The target is acylphosphatase from Pseudomonadota, and the binder is a nanobody of 117 residues. Residues are numbered sequentially along each chain as shown.

Target sequence: MIARRYRVSGRVQGVSFRAWLQDEARHAGLAGWCRNRLDGSVETVLCGGEGDVAAMAARLQQGPSHAKVEQVEDLGETDLVDGDFEIRPTG

Starting nanobody sequence: QVQLVESGGGLVQSGDSLRLSCTASGRISGAVELGWYRQAPGKRRELVADILITGIKDYADSVKGRFTISRDNTKDTVYLQMNSLKPEDTAVYYCNAGYLGDEPRYWGKGTQVTVSS

The two are predicted to dock like this:
């Protein structure tokens, strides 16, 4: 079990990114969260098995069909997260 | 404390429209985001639409083009216009508000929307 934090930049707000990510993470059995940031990015923590986290992180490069992902920045390991994959308030 | 009260749910037929309203007591004008989630029986609660304090609106892909979120700060009210309803839209719809910091989301009690085929 690991947890890693990412910042996703580009045209990633207003394009169903968070809803898409929650759905994908739930299907992959990942815990964690995502939220819009006031700087226009999406921040996410992916928590689960190393392989599952890596696979989902790779999926962040594509995003949903209307997104244009310009950068996925790996911000490193963070605290483990229990429970469902949640959408947190914008911060 | 913020209290959120949803209204406008009901039983409709496939293809019909409904407009949900959510009226807040307290600090809705200070919310960084306001939104609608839904929960169908046996499923987890999912984001339907939200609107940021910056004015950016977002939608789940499944409702894009059919649902429209809007807000009226003078009435402390957020709306969800739902057009071209489908049976898979059947759920309890929850209004919510998010604020900066560590405050949790505030949730309404929900309003039932049932779409028959």
């Amino acid at each position: 079990m690991i947890a890693r934090r990412y910042r996703v930049s580009g045209r990633v707000q207003g394009v169903s990114f968070r809803a898409w990510l929650q759905d994908e993470a739930r299907h992959a059995g990942l815990a964690g969260w995502c939220r819009n940031r006031l700087d226009g990015s999406v921040e996410t923590v992916l928590c689960g098995g190393e392989g599952d986290v890596a696979a989902m992180a790779a999926r962040l490069q594509q995003g949903p069909s209307h997104a244009k992902v310009e950068q996925v920045e790996d911000l490193g390991e963070t605290d483990l997260v229990d429970g469902d994959f949640e959408i947190r308030p914008t911060g | 404390q913020v209290q959120l009260v949803e209204s406008g749910g009901g039983l409709v037929q496939s293809g019909d429209s409904l407009r949900l309203s959510c009226t807040a007591s307290g600090r809705i004008s200070g919310a960084v985001e306001l939104g609608w989630y839904r929960q169908a029986p046996g499923k987890r609660r999912e984001l339907v639409a939200d609107i940021l304090i910056t004015g950016i609106k977002d939608y789940a892909d499944s409702v894009k083009g059919r649902f429209t979120i809007s807000r009226d700060n003078t009435k402390d009210t957020v709306y969800l216009q739902m057009n071209s309803l489908k049976p898979e839209d059947t759920a309890v719809y929850y209004c919510n508000a998010g604020y900066l910091g560590d405050e949790p989301r505030y949730w309404g009690k929900g309003t039932q929307v049932t779409v028959s085929s």

Every structure and every change in binding described here is computed, and none has been measured.

The first mutant carries G98W, a substitution in CDR3 of the binder. In the parent sequence, G98 has no side chain to offer and makes only slight contact with target P89. The G98W mutant is predicted to bind the target far worse. The model finds no trustworthy placement for it, so the contacts of W98 cannot be read. A likely reason is size: the large aromatic ring probably needs room that a glycine position close to the target does not have. The parent sequence is unchanged.

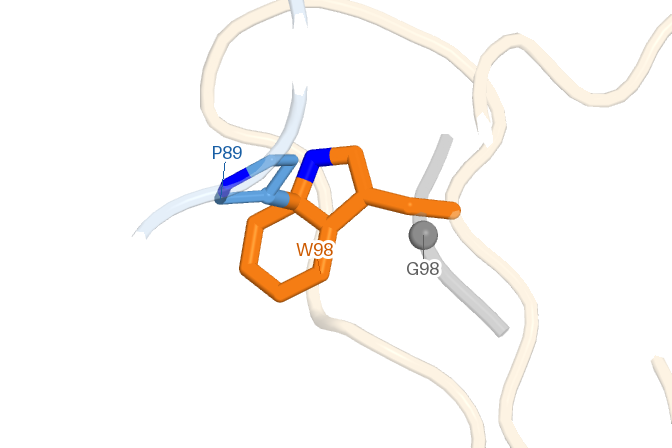
Close-up of G98W near target P89, with the old side chain in gray, the new one in orange and the target's residue in blue. In every panel, a dashed line is a polar contact in that particular model; a bond that most other predictions lack is treated as absent in the text.

The second mutant, D58T/Y59S, changes two neighbouring residues in CDR2. The side chain of D58 rests against target G14, hydrogen-bonds to the backbone of V15 and S16, and forms a salt bridge with R18. Y59 contributes a hydrogen bond from its own backbone to target S16. With D58T/Y59S in place, the binder plausibly binds the target much worse, according to the prediction. No dependable pose emerges. Threonine carries no charge, so the loss of the salt bridge with R18 is a probable contributor, although the pair does not show how much Y59S adds. Neither substitution is kept.

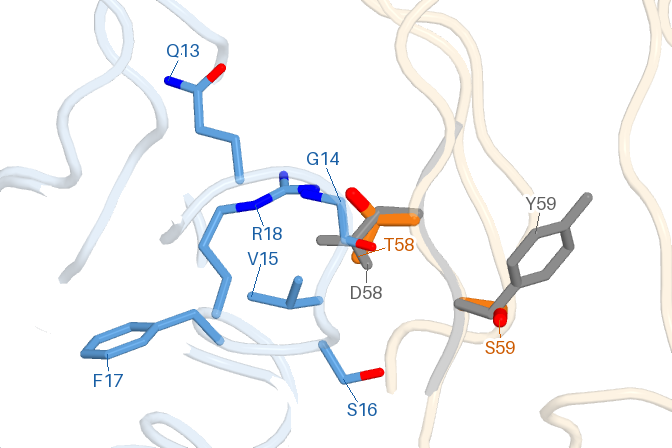
Close-up of D58T/Y59S, laid onto the pose of the earlier design, with target residues Q13, G14, V15, S16, F17 and R18.

The next mutant, L52R/L100N, replaces two leucines, one in CDR2 and one in CDR3. L52 lies against target T90, while L100 makes light contact with target L38, T90 and G91. The mutant is probably much looser than the parent sequence, as far as the model can tell. Its position on the target is left unresolved. Both substitutions exchange an apolar side chain for a polar or charged one, which probably costs hydrophobic contact, but the two effects cannot be separated here. The parent sequence stands.

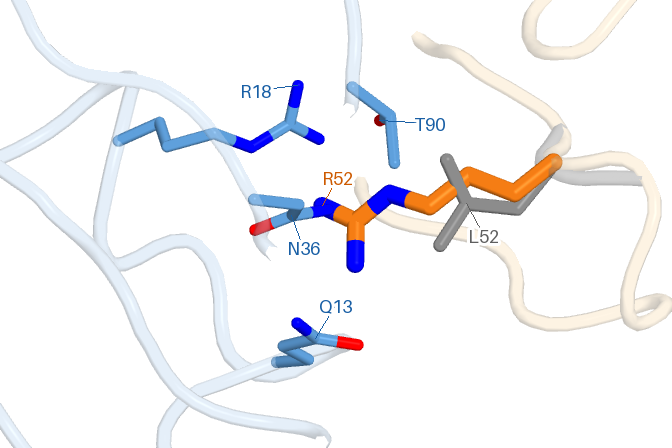
Close-up of L52R, laid onto the pose of the earlier design, with target residues Q13, R18, N36 and T90.

D50E is a conservative substitution in CDR2. D50 forms a salt bridge with target R18, and glutamate keeps the negative charge while adding one carbon to the side chain. D50E nevertheless pushes predicted binding downward, by a clear but not extreme margin. The salt bridge with R18 survives in the model, whereas the neighbouring L52 loses its contact with T90. The longer acid may therefore disturb the fit around it even though the charge pairing is intact. D50 is retained.

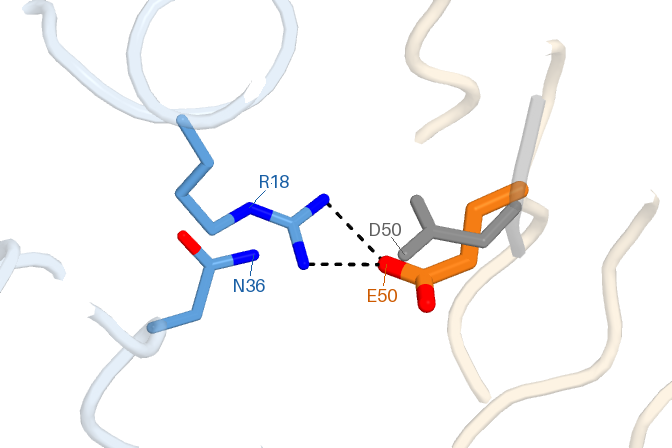
Close-up of D50E with target residues R18 and N36.

L100V shortens an apolar side chain in CDR3. In the parent sequence, L100 lightly touches target L38, T90 and G91. Once L100V is made, the modelled interaction with the target is undermined, though less severely than in the mutants that lose their pose. V100 keeps no steady contact with the target, and E33, in CDR1, no longer rests against P89. Valine is as apolar as leucine but smaller, so the likely problem is reach rather than polarity. L100 stays.

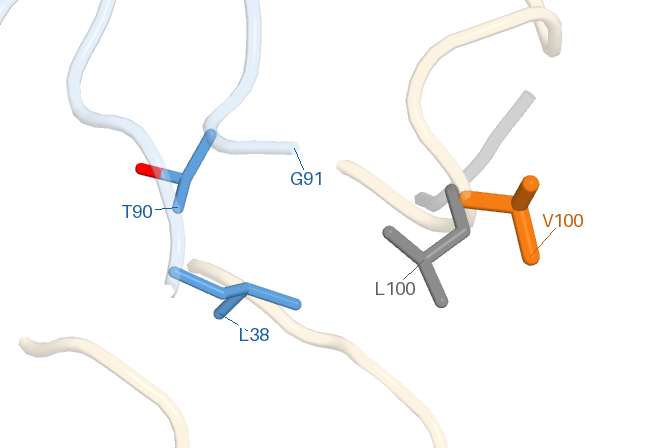
Close-up of L100V with target residues L38, T90 and G91.

The R105S mutant alters a CDR3 residue with several roles. The side chain of R105 hydrogen-bonds to the backbone of target I87 and R88 and lies along P89, although its positive charge also sits close to that of target R18. Carrying R105S, the binder is predicted to bind the target much less readily. The modelling gives no reliable arrangement of the complex. Serine is polar but far shorter than arginine, and probably cannot replace its contacts. The parent sequence is again unchanged.

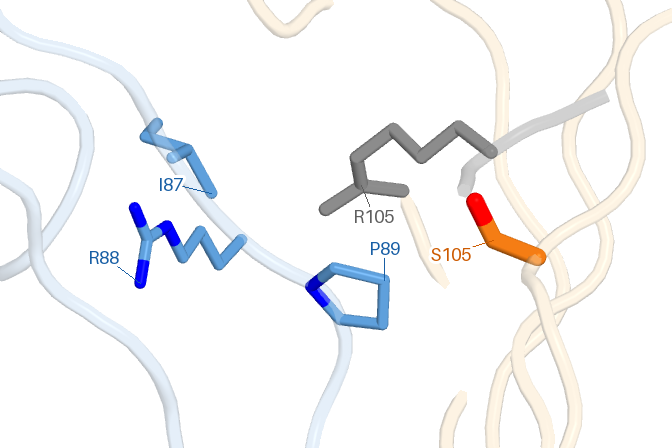
Close-up of R105S with target residues I87, R88 and P89.

V32I/R105E combines a substitution in CDR1 with a second change at position 105. V32 lies against target T90, and R105 makes the contacts just described. The V32I/R105E mutant is predicted to bind the target far worse. Its pose cannot be trusted, so no new contacts can be assigned. Glutamate removes the like charge near R18, but it is also shorter than arginine and of opposite charge, and so probably fails to reproduce the hydrogen bonds to I87 and R88. The share owed to V32I is unknown, and both substitutions are dropped.

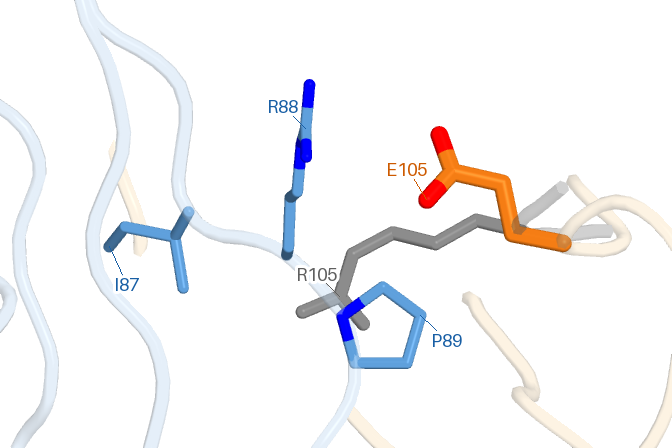
Close-up of R105E, laid onto the pose of the earlier design, with target residues I87, R88 and P89.

D58Q returns to position 58, this time alone. The parent D58 still touches G14, hydrogen-bonds to the backbone of V15 and S16, and pairs with R18 on the target. With D58Q in place, the binder plausibly binds the target much worse, again by prediction. The model does not settle on a clear pose. Glutamine can form hydrogen bonds but has no charge, which suggests that polarity alone is not enough opposite R18. D58 is kept.

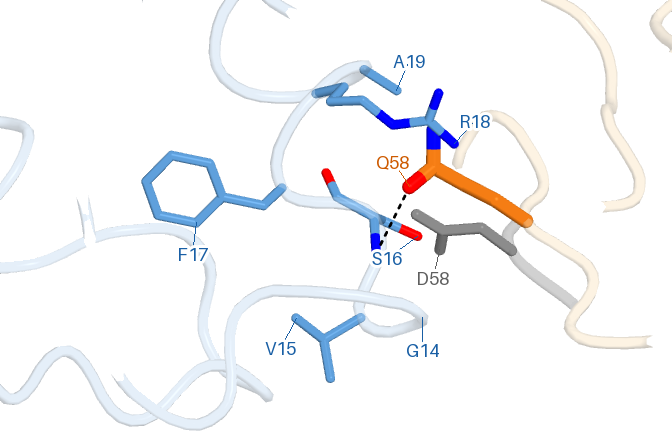
Close-up of D58Q with target residues G14, V15, S16, F17, R18 and A19.

L52T/I56Y changes two CDR2 residues. L52 contacts target T90, and I56 lightly touches target Q13 and G14. The mutant is probably much looser than the parent sequence, on the model's evidence. Where the altered side chains would lie remains uncertain. Threonine is smaller and more polar than leucine, and tyrosine is much bulkier than isoleucine; either change could disturb the contact, and the pair does not show which matters more. The parent sequence continues.

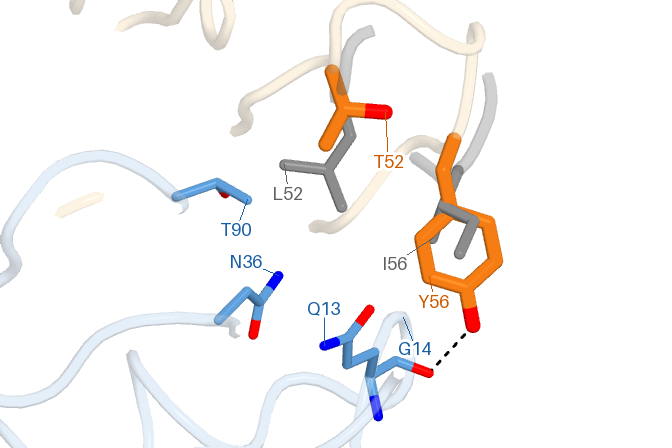
Close-up of L52T/I56Y with target residues Q13, G14, N36 and T90.

D58S places a small, neutral side chain where D58 contacts G14, the backbone of V15 and S16, and R18 of the target. D58S pushes predicted binding sharply downward. As with the other neutral residues tried here, the model offers no firm pose. Serine is close to aspartate in size, so the missing negative charge is the more likely cause. D58 remains in the parent sequence.

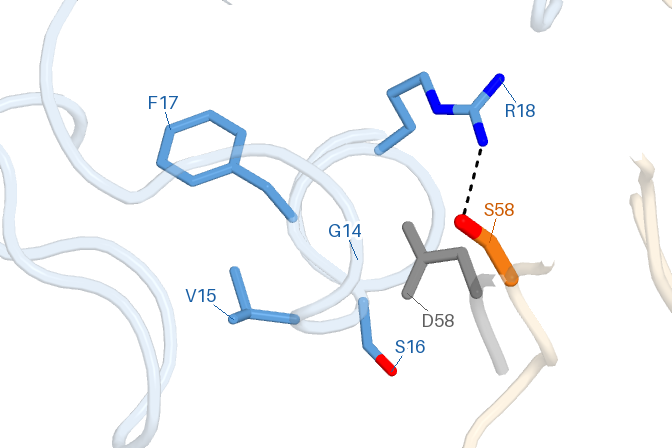
Close-up of D58S with target residues G14, V15, S16, F17 and R18.

E103P/P104E exchanges the order of two adjacent CDR3 residues. E103 makes slight contact with target P89, and P104 has no steady contact with the target. Once E103P/P104E is made, the predicted interaction with the target is strengthened. P103 now lies against target R88, E104 lightly touches P89, and L100 gains contact with G91. The gain probably reflects this modest increase in contact along the loop, though it cannot be divided between the two substitutions. Both are carried forward into the new parent sequence.

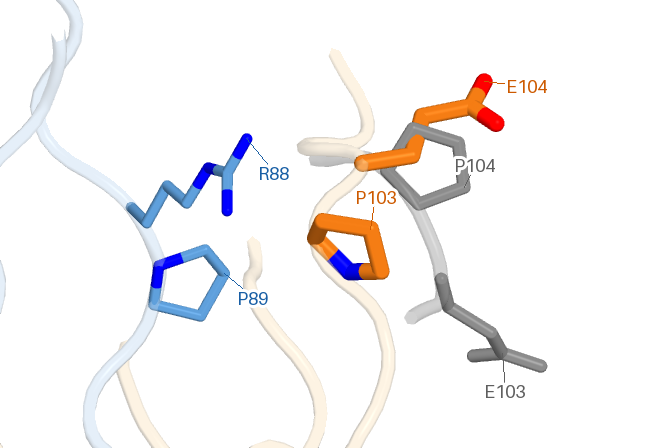
Close-up of E103P/P104E, with the old binder laid onto the new pose, and target residues R88 and P89.

V32S/K57I is built on that parent. V32, in CDR1, contacts target T90, and K57, in CDR2, makes slight contact with target G14. With V32S/K57I, the binder is predicted to bind the target more readily. S32 touches T90 only lightly, and I57 does little more at G14 than K57 did. Elsewhere, I56 settles against Q13, D61 gains a hydrogen bond to S16, and L100 reaches L38. Against this, E33 loses a salt bridge with R18, L100 loses G91, and P103 loses R88. The contacts at the two altered positions do not explain the improvement, and the pair leaves open which substitution matters. Both are carried forward.

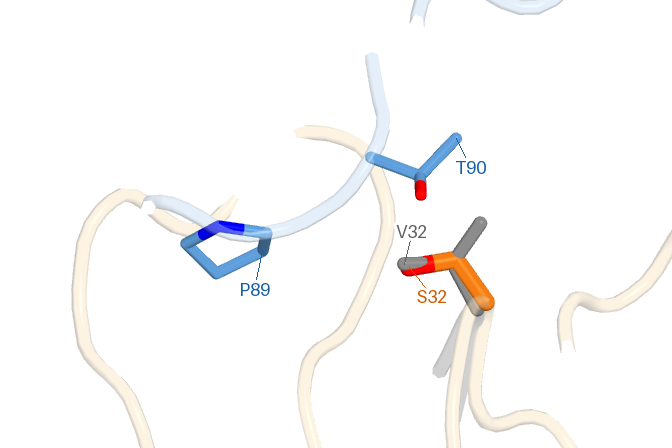
Close-up of V32S with target residues P89 and T90.

D58H tests an aromatic, often neutral side chain at position 58. In the new parent sequence, D58 keeps its contact with G14, its hydrogen bonds to the backbone of V15 and S16, and its salt bridge with R18. The D58H mutant is predicted to bind the target far worse. The computed complex has no pose worth interpreting. Histidine cannot supply the negative charge that pairs with R18, which is probably why it fares no better than the threonine, glutamine and serine variants. The parent sequence is unchanged.

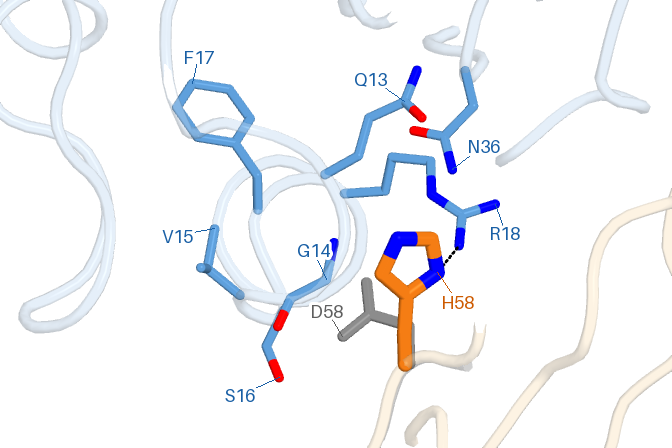
Close-up of D58H with target residues Q13, G14, V15, S16, F17, R18 and N36.

P103T alters one of the CDR3 residues introduced earlier. In the current parent sequence, P103 makes only slight contact with target P89. With P103T in place, the binder plausibly binds the target better, in the model's estimate. T103 lies against R88, L100 regains contact with T90 and G91, and the backbone of G101 forms a hydrogen bond with the backbone of T90. Threonine is compact and polar, which may suit a place beside a charged arginine, and the loop as a whole makes more contact. P103T is carried forward.

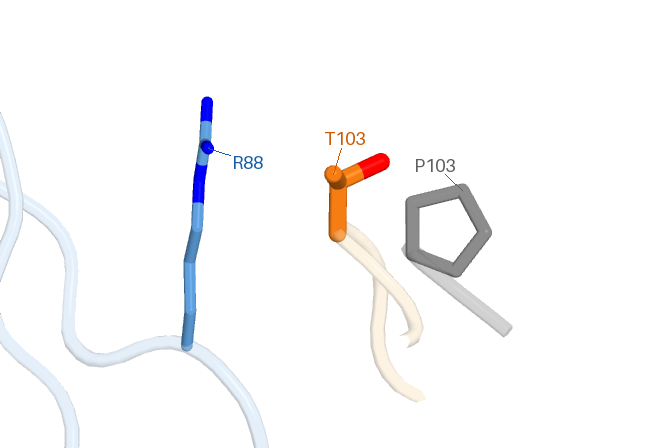
Close-up of P103T with target residue R88.

D50R/G101F joins a CDR2 substitution to one in CDR3. D50 forms the salt bridge with target R18, and G101 makes the backbone hydrogen bond with T90. The mutant is probably much looser than the parent sequence, again as a computed result. It has no pose from which contacts could be read. D50R sets a positive charge where a negative one met R18, so repulsion is a likely factor; G101F adds bulk to a glycine, and its separate effect is not known. Neither is kept.

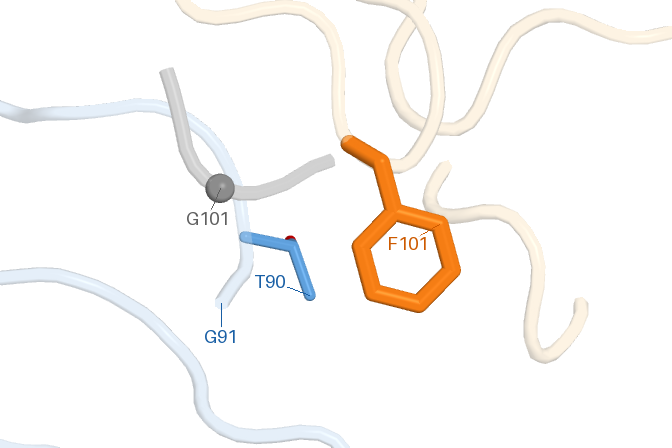
Close-up of G101F, laid onto the pose of the earlier design, with target residues T90 and G91.

E33W/I56Q changes CDR1 and CDR2 together. The side chain of E33 lies against target P89 and hydrogen-bonds to T90, both to its backbone and to its side chain, while I56 contacts target Q13. E33W/I56Q pushes predicted binding strongly downward. The model cannot place the mutant with any assurance. Tryptophan is large and lacks the carboxylate of glutamate, so the hydrogen bonds to T90 are probably lost, but the contribution of I56Q cannot be isolated. The parent sequence stands.

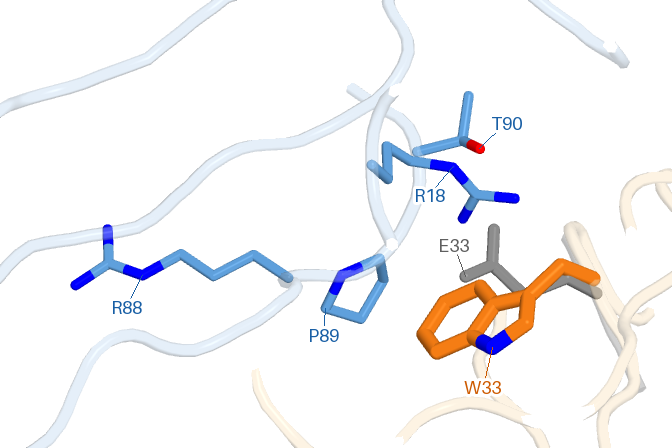
Close-up of E33W, laid onto the pose of the earlier design, with target residues R18, R88, P89 and T90.

The best design is therefore the parent sequence that carries V32S, K57I, E103T and P104E relative to the start. It is predicted to bind far better than the starting nanobody, and its modelled interface is a confident one.

Final nanobody sequence: QVQLVESGGGLVQSGDSLRLSCTASGRISGASELGWYRQAPGKRRELVADILITGIIDYADSVKGRFTISRDNTKDTVYLQMNSLKPEDTAVYYCNAGYLGDTERYWGKGTQVTVSS

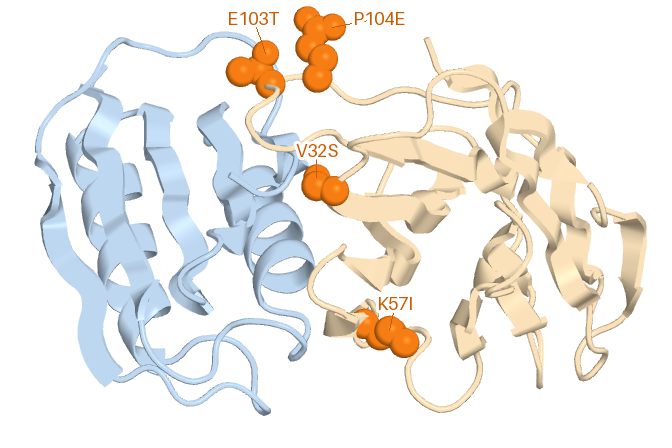
The whole final complex, with the target in pale blue, the binder in pale orange and the side chains that differ from the start as orange spheres.

Taken together, the predictions favor a binder that meets target R18 with negative charge. Position 58 carries this most clearly: it needs aspartate, and every neutral or aromatic replacement tried there is predicted to be far worse. Position 50 also favors aspartate, since even glutamate weakens the modelled binding. Position 105 favors a long arginine that reaches the backbone of I87 and R88; serine fails alone, and glutamate fails alongside V32I. Position 100 favors leucine, whose reach to L38, T90 and G91 valine does not match.

Other lessons are less certain because substitutions came in pairs. Glutamate at 33 and apolar side chains at 52 and 56 appear worth keeping, and G101 is probably best left without bulk. At G98, tryptophan alone is predicted to be very harmful. Positions 103 and 104 accept change, with threonine and glutamate favored in the final loop, and serine at 32 with isoleucine at 57 is favored as a pair. The framework contacts of R44, R45, L47, D61 and K64 are part of the modelled interface but were never varied, so their importance remains open. What the predictions advise against is loss of the acid at 58, reversed charge or a shorter side chain at 105, and large aromatic side chains at tight glycine positions.